Interviewer: An aspartate in one of the target's loops meets the starting antibody through both its side chain and its backbone. The target is a bacterial DUF2442 domain-containing protein: MFTEVVKAEYAGGYRVRLWFNDHVEKTVDLENSLRGKVFEPLKNPELFKRFSVKFNTIEWENGADFAPEYLYALPVAD

The starting Fv, numbered sequentially along each chain, is: VH: EVQLQQSGAELVRPGALVKLSCKASGFSSNKYIFHWVKQRPEQGLEWIGWINRFDGETIYDPRFRGKASITADTSSNTAYLQLSSLTSEDAAVYYCATAPYLHSPELDYWGQGTTLTVSA VL: DIQMTQSPSSLFASLGGKVTITCKASQDIQINLAWFQHKPGKGPRLLIHYAHVLAPGIPSRFSGSGSGRDYSFSISNLEPEDIATYYCLQTGGGLTFGGGTKLEIK

Backbone model:
Amino acid sequence: MFTEVVKAEYAGGYRVRLWFNDHVEKTVDLENSLRGKVFEPLKNPELFKRFSVKFNTIEWENGADFAPEYLYALPVAD
Amino acid sequence: EVQLQQSGAELVRPGALVKLSCKASGFSSNKYIFHWVKQRPEQGLEWIGWINRFDGETIYDPRFRGKASITADTSSNTAYLQLSSLTSEDAAVYYCATAPYLHSPELDYWGQGTTLTVSA
Amino acid sequence: DIQMTQSPSSLFASLGGKVTITCKASQDIQINLAWFQHKPGKGPRLLIHYAHVLAPGIPSRFSGSGSGRDYSFSISNLEPEDIATYYCLQTGGGLTFGGGTKLEIK
């Protein structure tokens, strides 16, 4: 089965609420996941919250994206 | 289908330089990363470094700085591993591998490997 | 720089049996751990990523678990095709392979 993000909402800080194609819903904290050149701008909260769901995952305007399986495997944030 | 085709076996002399290639095909986007991995029979697998095909960023394991140089040609979807000042310790099988997301540390797809032999 | 200690370095097992391999990281890698199978003459094959998630097409007799610094990988109902060397890979900070485990089956 291929993991797919079907919906995502900003949940404050660096947290994102995610809905997956298997009906799992969870909030994850991406603060420690923003590593590398393409992710550095997303440490600015105004840019971080400007994501969309494309190609079954979350993506930002600058092309940064995450593997859906990574998002699925992350622990639930408080 | 995603495929990584690596260049053929190399036999080189100590002190020489070699450039290995890895051509990617079957990807639906330009957002992927090429990794290079060294495998010696008794030493296991060692990660050398990566190049981000999307923005050109390279990162190396410290053990390979000064030894390895990773580049890419985006028009041909080909990554290269250049190894300099070759010694017997560089004799190994070299694999390329790729991950299809910019935050994707998994090595989903692997090439067939390129055998490098270093002889006097 | 994250160190990975993989144990054991070699295993002998019977067909139909079960084996378990462990990897310990020098610091918390928060499930950023994958398991690979490597056979001579072929590229490594991804079995498990994110500590416990099976890669596409991998049978459920392969399993992984763990969190923090301590991770394990098991193969149940061993088959002759499982003869290989197995590696963990941490992806939580840089990339570091474990030292490998050679599995032999009688």

How should we read the results?

Designer: Structures and binding effects here are model predictions, so experiments might show something different.

Interviewer: How would heavy-chain H103F, in CDR-H3, change the interaction?

Designer: It likely wouldn't change predicted binding. Both rings rest against target S33, F39, F66 and Y70 and keep a backbone hydrogen bond with that aspartate, D65. Phenylalanine trades a bond to S33 for a backbone bond with A67. The parent, our best design so far, stays.

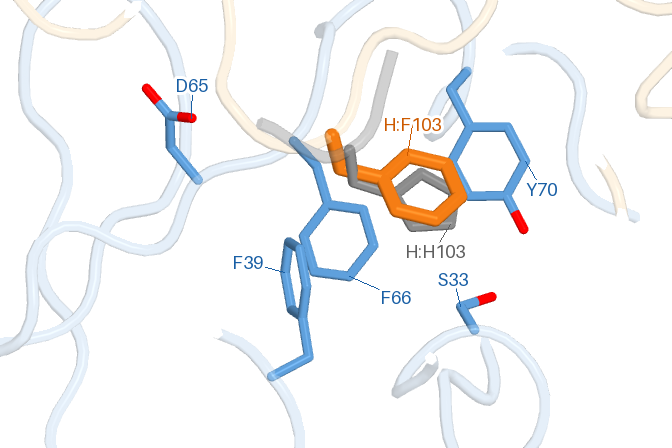
Heavy-chain H103F near target S33, F39, D65, F66 and Y70, with the old side chain gray, the new orange and the target blue. In every panel, a dashed line is a polar contact in that particular model; only those that persist from model to model count as bonds in the text.

Interviewer: Where does light-chain N32R, in CDR-L1, stand relative to the parent?

Designer: Behind it in predicted binding, so it is dropped. The asparagine only grazes target Y70. Arginine yields no reliable pose, leaving the cause uncertain.

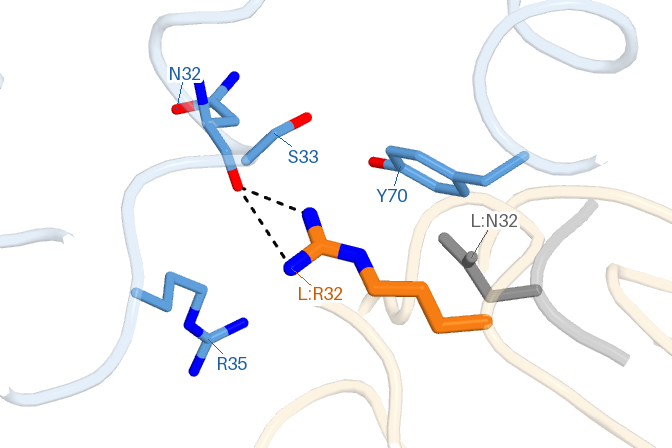
Light-chain N32R near target N32, S33, R35 and Y70.

Interviewer: Is heavy-chain F54Y with light-chain Y50F favourable or unfavourable?

Designer: Neither; the pair is predicted to be neutral and isn't kept. In CDR-H2, Y54 retains target N62 and G63, adding V38 and a hydrogen bond to the N62 backbone. In CDR-L2, F50 retains target E69, Y70 and A73 and adds A67. Both positions remain aromatic, which may explain the tolerance.

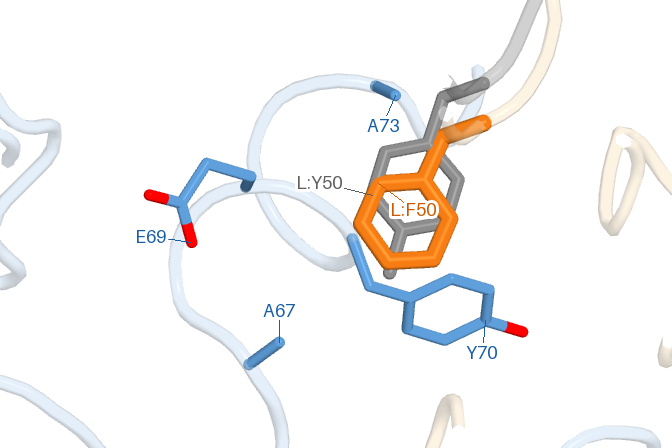
Light-chain Y50F near target A67, E69, Y70 and A73.

Interviewer: What would heavy-chain P105F do?

Designer: It would strengthen predicted binding, and it enters the parent. This CDR-H3 proline has no stable contact, whereas phenylalanine lies against target R35, plausibly because arginine offers a ring a broad surface. Light-chain T91 also gains a backbone bond to R35, and light-chain I31 reaches target L74, while light-chain P56 leaves target F2.

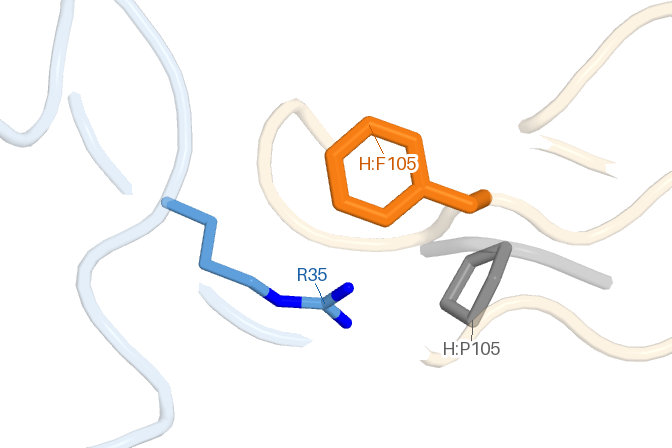
Heavy-chain P105F beside target R35.

Interviewer: Where does heavy-chain H103G stand?

Designer: Far ahead in predicted binding, and it is carried forward. Glycine gives up all of histidine's side-chain contacts but keeps the backbone bond with target D65. Neighbouring heavy-chain S104 now bonds to the target A67 backbone and touches Y70. I infer that removing the side chain lets the loop settle more comfortably.

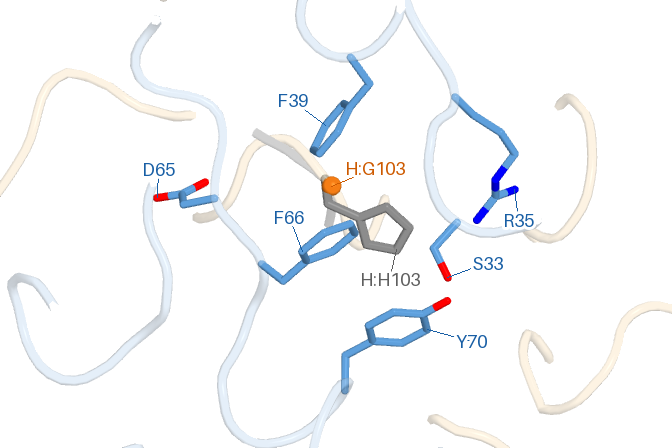
Heavy-chain H103G near target S33, R35, F39, D65, F66 and Y70.

Interviewer: Is heavy-chain D55S with light-chain Y50L favourable?

Designer: It is predicted to be strongly unfavourable, so both are discarded. Serine loses the aspartate's faint contact with target K37 and V38. Leucine keeps target Y70 and A73 but loses E69, and light-chain I31 leaves L74. A flat ring may cover that helix better, though either mutation could be responsible.

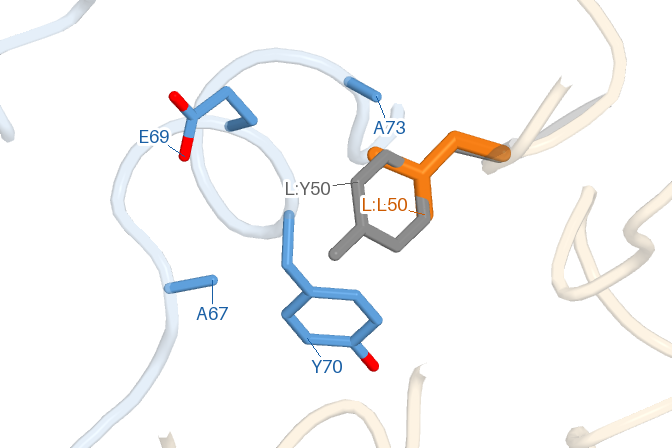
Light-chain Y50L near target A67, E69, Y70 and A73.

Interviewer: How would heavy-chain F105Y affect the interaction?

Designer: Predicted binding hardly moves, so phenylalanine stays. Tyrosine keeps the contact with target R35 and adds a hydrogen bond to its backbone. That bond may merely repay the cost of taking a hydroxyl out of water.

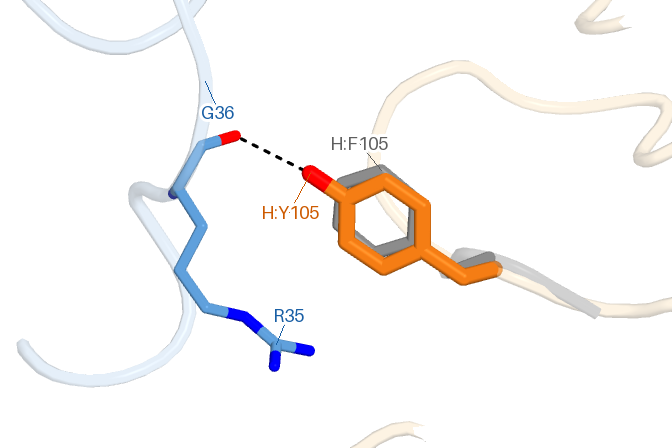
Heavy-chain F105Y near target R35 and G36.

Interviewer: Where does heavy-chain G103S with F105L stand?

Designer: Far behind in predicted binding; neither is kept. Serine adds contacts with target F39 and F66 and another bond to the D65 backbone, but leucine loses R35. Heavy-chain S104 also lets go of target A67 and Y70. Crowding, the missing ring or both could explain it.

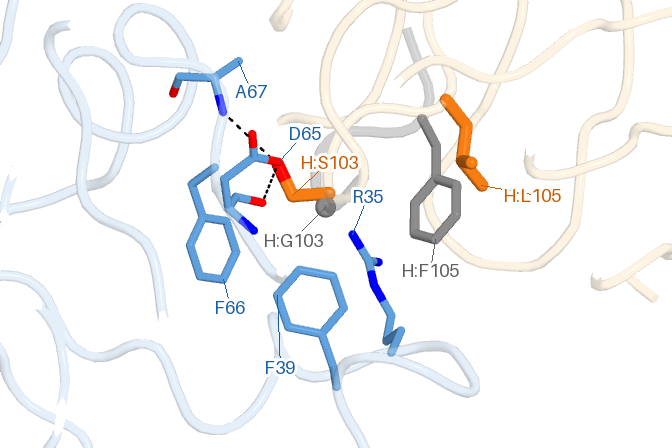
Heavy-chain G103S and F105L near target R35, F39, D65, F66 and A67.

Interviewer: Is heavy-chain Y101D with G103L favourable or unfavourable?

Designer: Strongly unfavourable in the prediction, and rejected. In the parent, Y101 covers target D65 through P68, and G103 bonds with the D65 backbone. The variant has no dependable pose, so I can only suspect the lost ring, an acid near D65 or leucine's bulk.

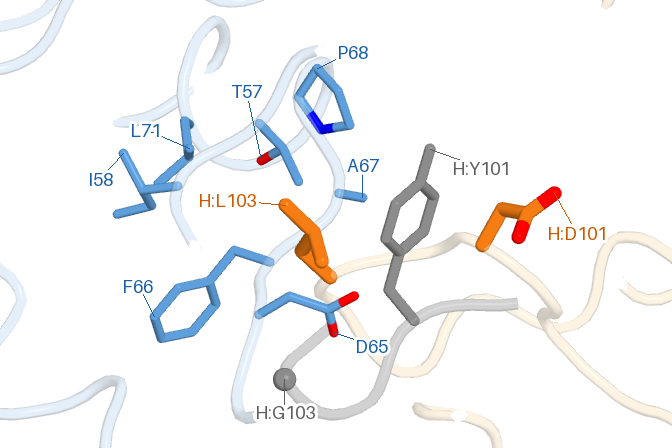
Heavy-chain Y101D and G103L, laid onto the parent's pose, near target T57, D65, F66, A67 and P68.

Interviewer: What would light-chain N32L and V53L do together?

Designer: They would strengthen predicted binding, and both join the parent. Glancing contacts become firm ones: L32 against target Y70, and L53, in CDR-L2, against A73. Leucine plausibly suits these nonpolar helix surfaces, though the credit can't be divided. Heavy-chain Y101, L102 and G103 gain target T57, F39 and an A67 backbone bond, respectively. Heavy-chain S104 loses its contacts, and light-chain I31 loses L74.

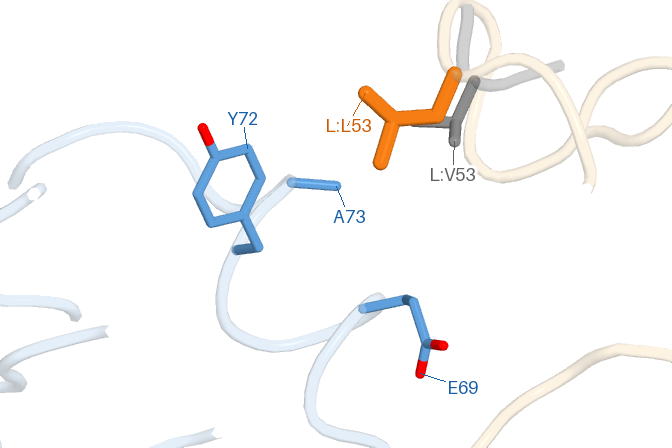
Light-chain V53L near target E69, Y72 and A73.

Interviewer: Where does light-chain Q30G with H52S stand?

Designer: Level in predicted binding, so the parent holds. Glycine loses a light touch on target N32 and R35, and serine loses A73. Light-chain I31 picks up target Y70 and L74, perhaps compensating.

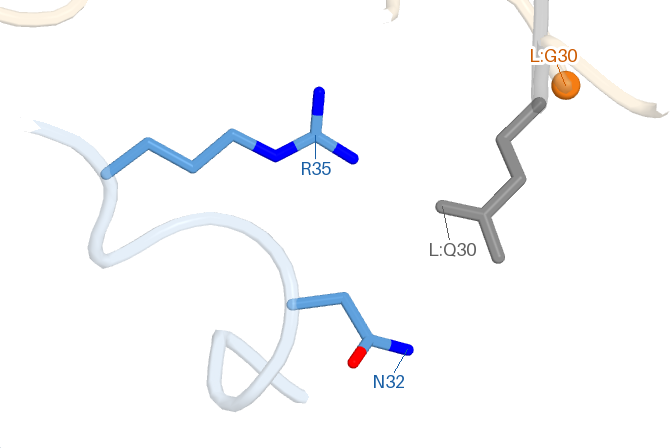
Light-chain Q30G near target N32 and R35.

Interviewer: Is heavy-chain F34M, in CDR-H1, favourable?

Designer: It is predicted to be unfavourable and is left out. Neither residue holds a contact with the target, and heavy-chain K31 even gains a salt bridge with target D65. The contacts don't explain this loss.

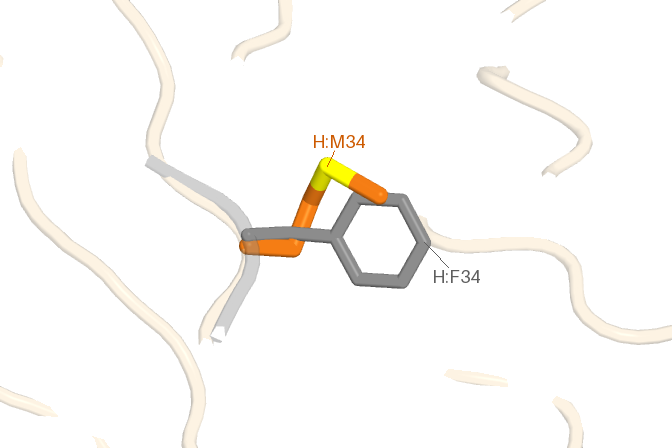
Heavy-chain F34M, with no target residue close enough to draw.

Interviewer: How would heavy-chain D108K with light-chain I29V change things?

Designer: They would strengthen predicted binding, and both are kept. The CDR-H3 aspartate has no lasting contact, while lysine forms a salt bridge with target E69. Light-chain position 29 stays off the target, though nearby I31 regains target L74. Complementary charge is the likely reason, but neither mutation appears alone.

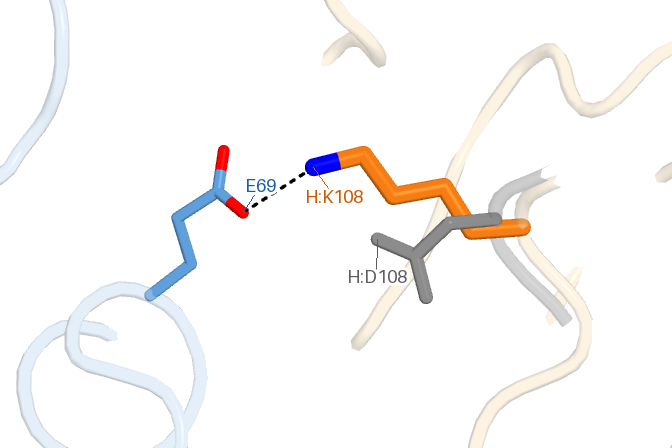
Heavy-chain D108K beside target E69.

Interviewer: Where does light-chain G92S, in CDR-L3, stand?

Designer: Behind in predicted binding, so glycine remains. The backbone bond to target R35 survives and light-chain L53 gains Y72, but heavy-chain F105 loses target S33 and R35, and heavy-chain F54 loses N62. Even a small side chain may disturb the fit around R35.

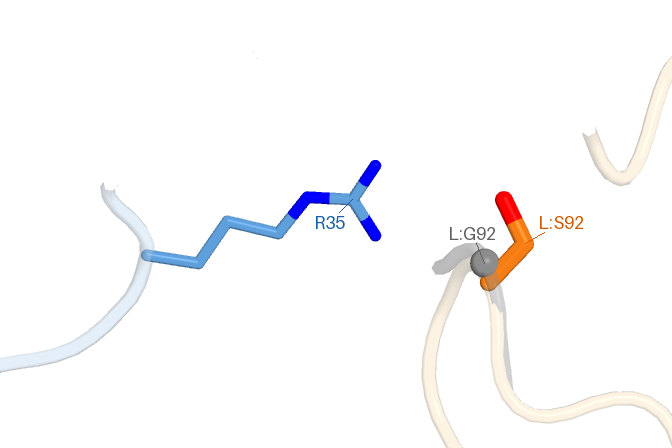
Light-chain G92S beside target R35.

Interviewer: Is heavy-chain L102K with light-chain H52D favourable or unfavourable?

Designer: The prediction is strongly unfavourable, and both are dropped. The parent's leucine nestles against target V38 and F39 and bonds through its backbone to D65, while the histidine touches A73. Charges on those nonpolar surfaces could be costly, but without a trustworthy pose that remains a guess.

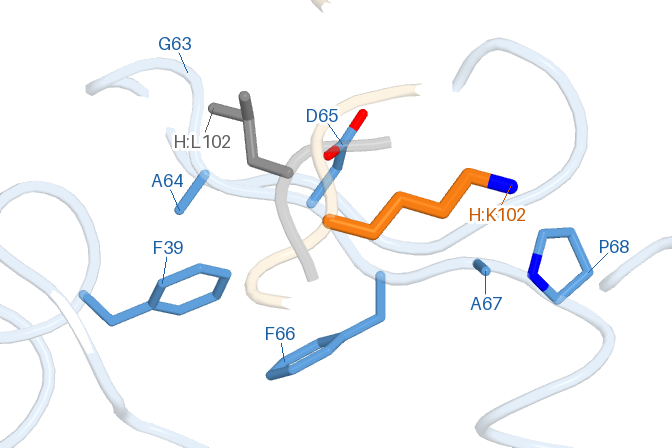
Heavy-chain L102K, laid onto the parent's pose, near target F39 and G63 through P68.

Interviewer: What would heavy-chain K31N and F54Q do?

Designer: They would greatly weaken predicted binding, so neither stays. Asparagine hydrogen-bonds to target G63 and D65 but forfeits lysine's salt bridge with E59. Glutamine loses the ring's contacts with target V38, N62 and G63. Heavy-chain E57, L102 and G103 lose contacts too, suggesting a wider loosening.

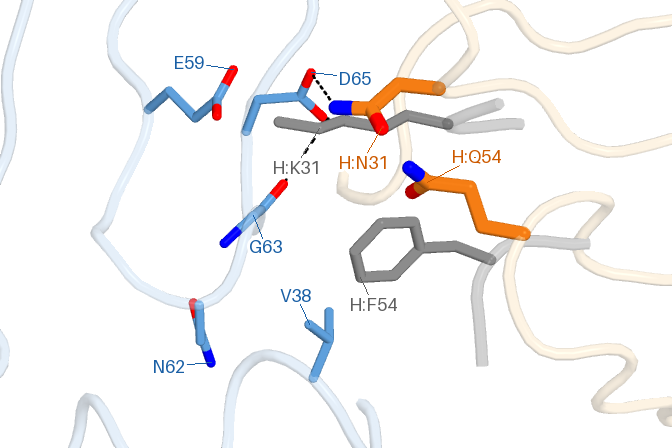
Heavy-chain K31N and F54Q near target V38, E59, N62, G63 and D65.

Interviewer: Where does heavy-chain G103Q with K108G stand?

Designer: Far behind in predicted binding, and it is set aside. Glutamine bonds to the backbone of target S33 and R35 and touches F39 and F66, while heavy-chain F105 loses S33 and F66. Glycine at 108 removes the E69 salt bridge. Both changes could contribute.

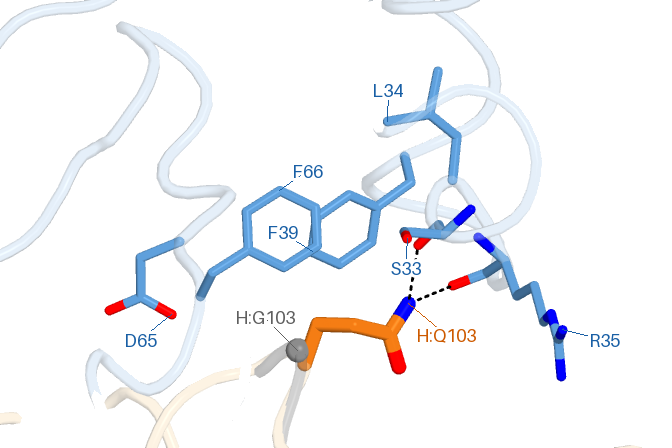
Heavy-chain G103Q near target S33, L34, R35, F39, D65 and F66.

Interviewer: Is heavy-chain G103H with F105Y favourable?

Designer: It is predicted to be strongly unfavourable, so the parent stands. Histidine reclaims target S33, F39, F66 and Y70. The parent's F105 touches S33, R35, F66 and Y70, but tyrosine only brushes R35, and the heavy-chain K108 salt bridge disappears. Since F105Y alone looks neutral in an earlier parent, I suspect histidine competes for the ring's space.

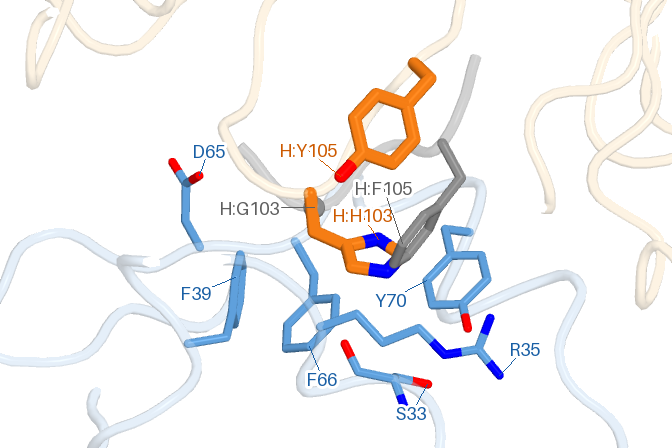
Heavy-chain G103H and F105Y near target S33, R35, F39, D65, F66 and Y70.

Interviewer: Which design comes out best overall?

Designer: The one with heavy-chain H103G, P105F and D108K and light-chain I29V, N32L and V53L. It has a confidently modelled interface and is predicted to bind far better than the start: VH: EVQLQQSGAELVRPGALVKLSCKASGFSSNKYIFHWVKQRPEQGLEWIGWINRFDGETIYDPRFRGKASITADTSSNTAYLQLSSLTSEDAAVYYCATAPYLGSFELKYWGQGTTLTVSA VL: DIQMTQSPSSLFASLGGKVTITCKASQDVQILLAWFQHKPGKGPRLLIHYAHLLAPGIPSRFSGSGSGRDYSFSISNLEPEDIATYYCLQTGGGLTFGGGTKLEIK

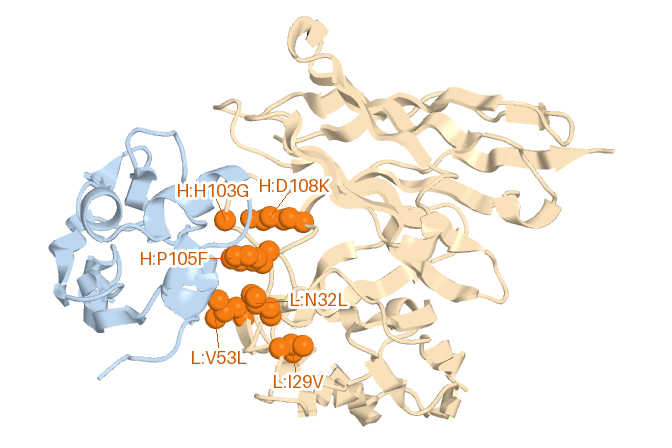
The final complex, with the target pale blue, the binder pale orange and side chains that differ from the start as orange spheres.

Interviewer: So what does this target want from a binder?

Designer: The predictions favour a CDR-H3 that pairs its backbone with target D65 and A67. On the heavy chain, that means glycine at 103, an aromatic at 101 over target D65 through P68, leucine at 102 against V38 and F39, and an aromatic at 105 beside R35. They also favour heavy-chain lysines at 31 and 108, facing target E59 and E69, and a ring at 54 over N62 and G63.

On the light chain, they favour leucines at 32 and 53 and an aromatic at 50 along the target's E69 to A73 helix, plus glycine at 92. Several of these preferences rest on paired mutations and are less certain.

They argue against a side chain at heavy-chain 103 or light-chain 92, charges on the nonpolar patches, arginine at light-chain 32 and methionine at heavy-chain 34. Here, extra contacts from one side chain can come at the expense of its neighbours' fit.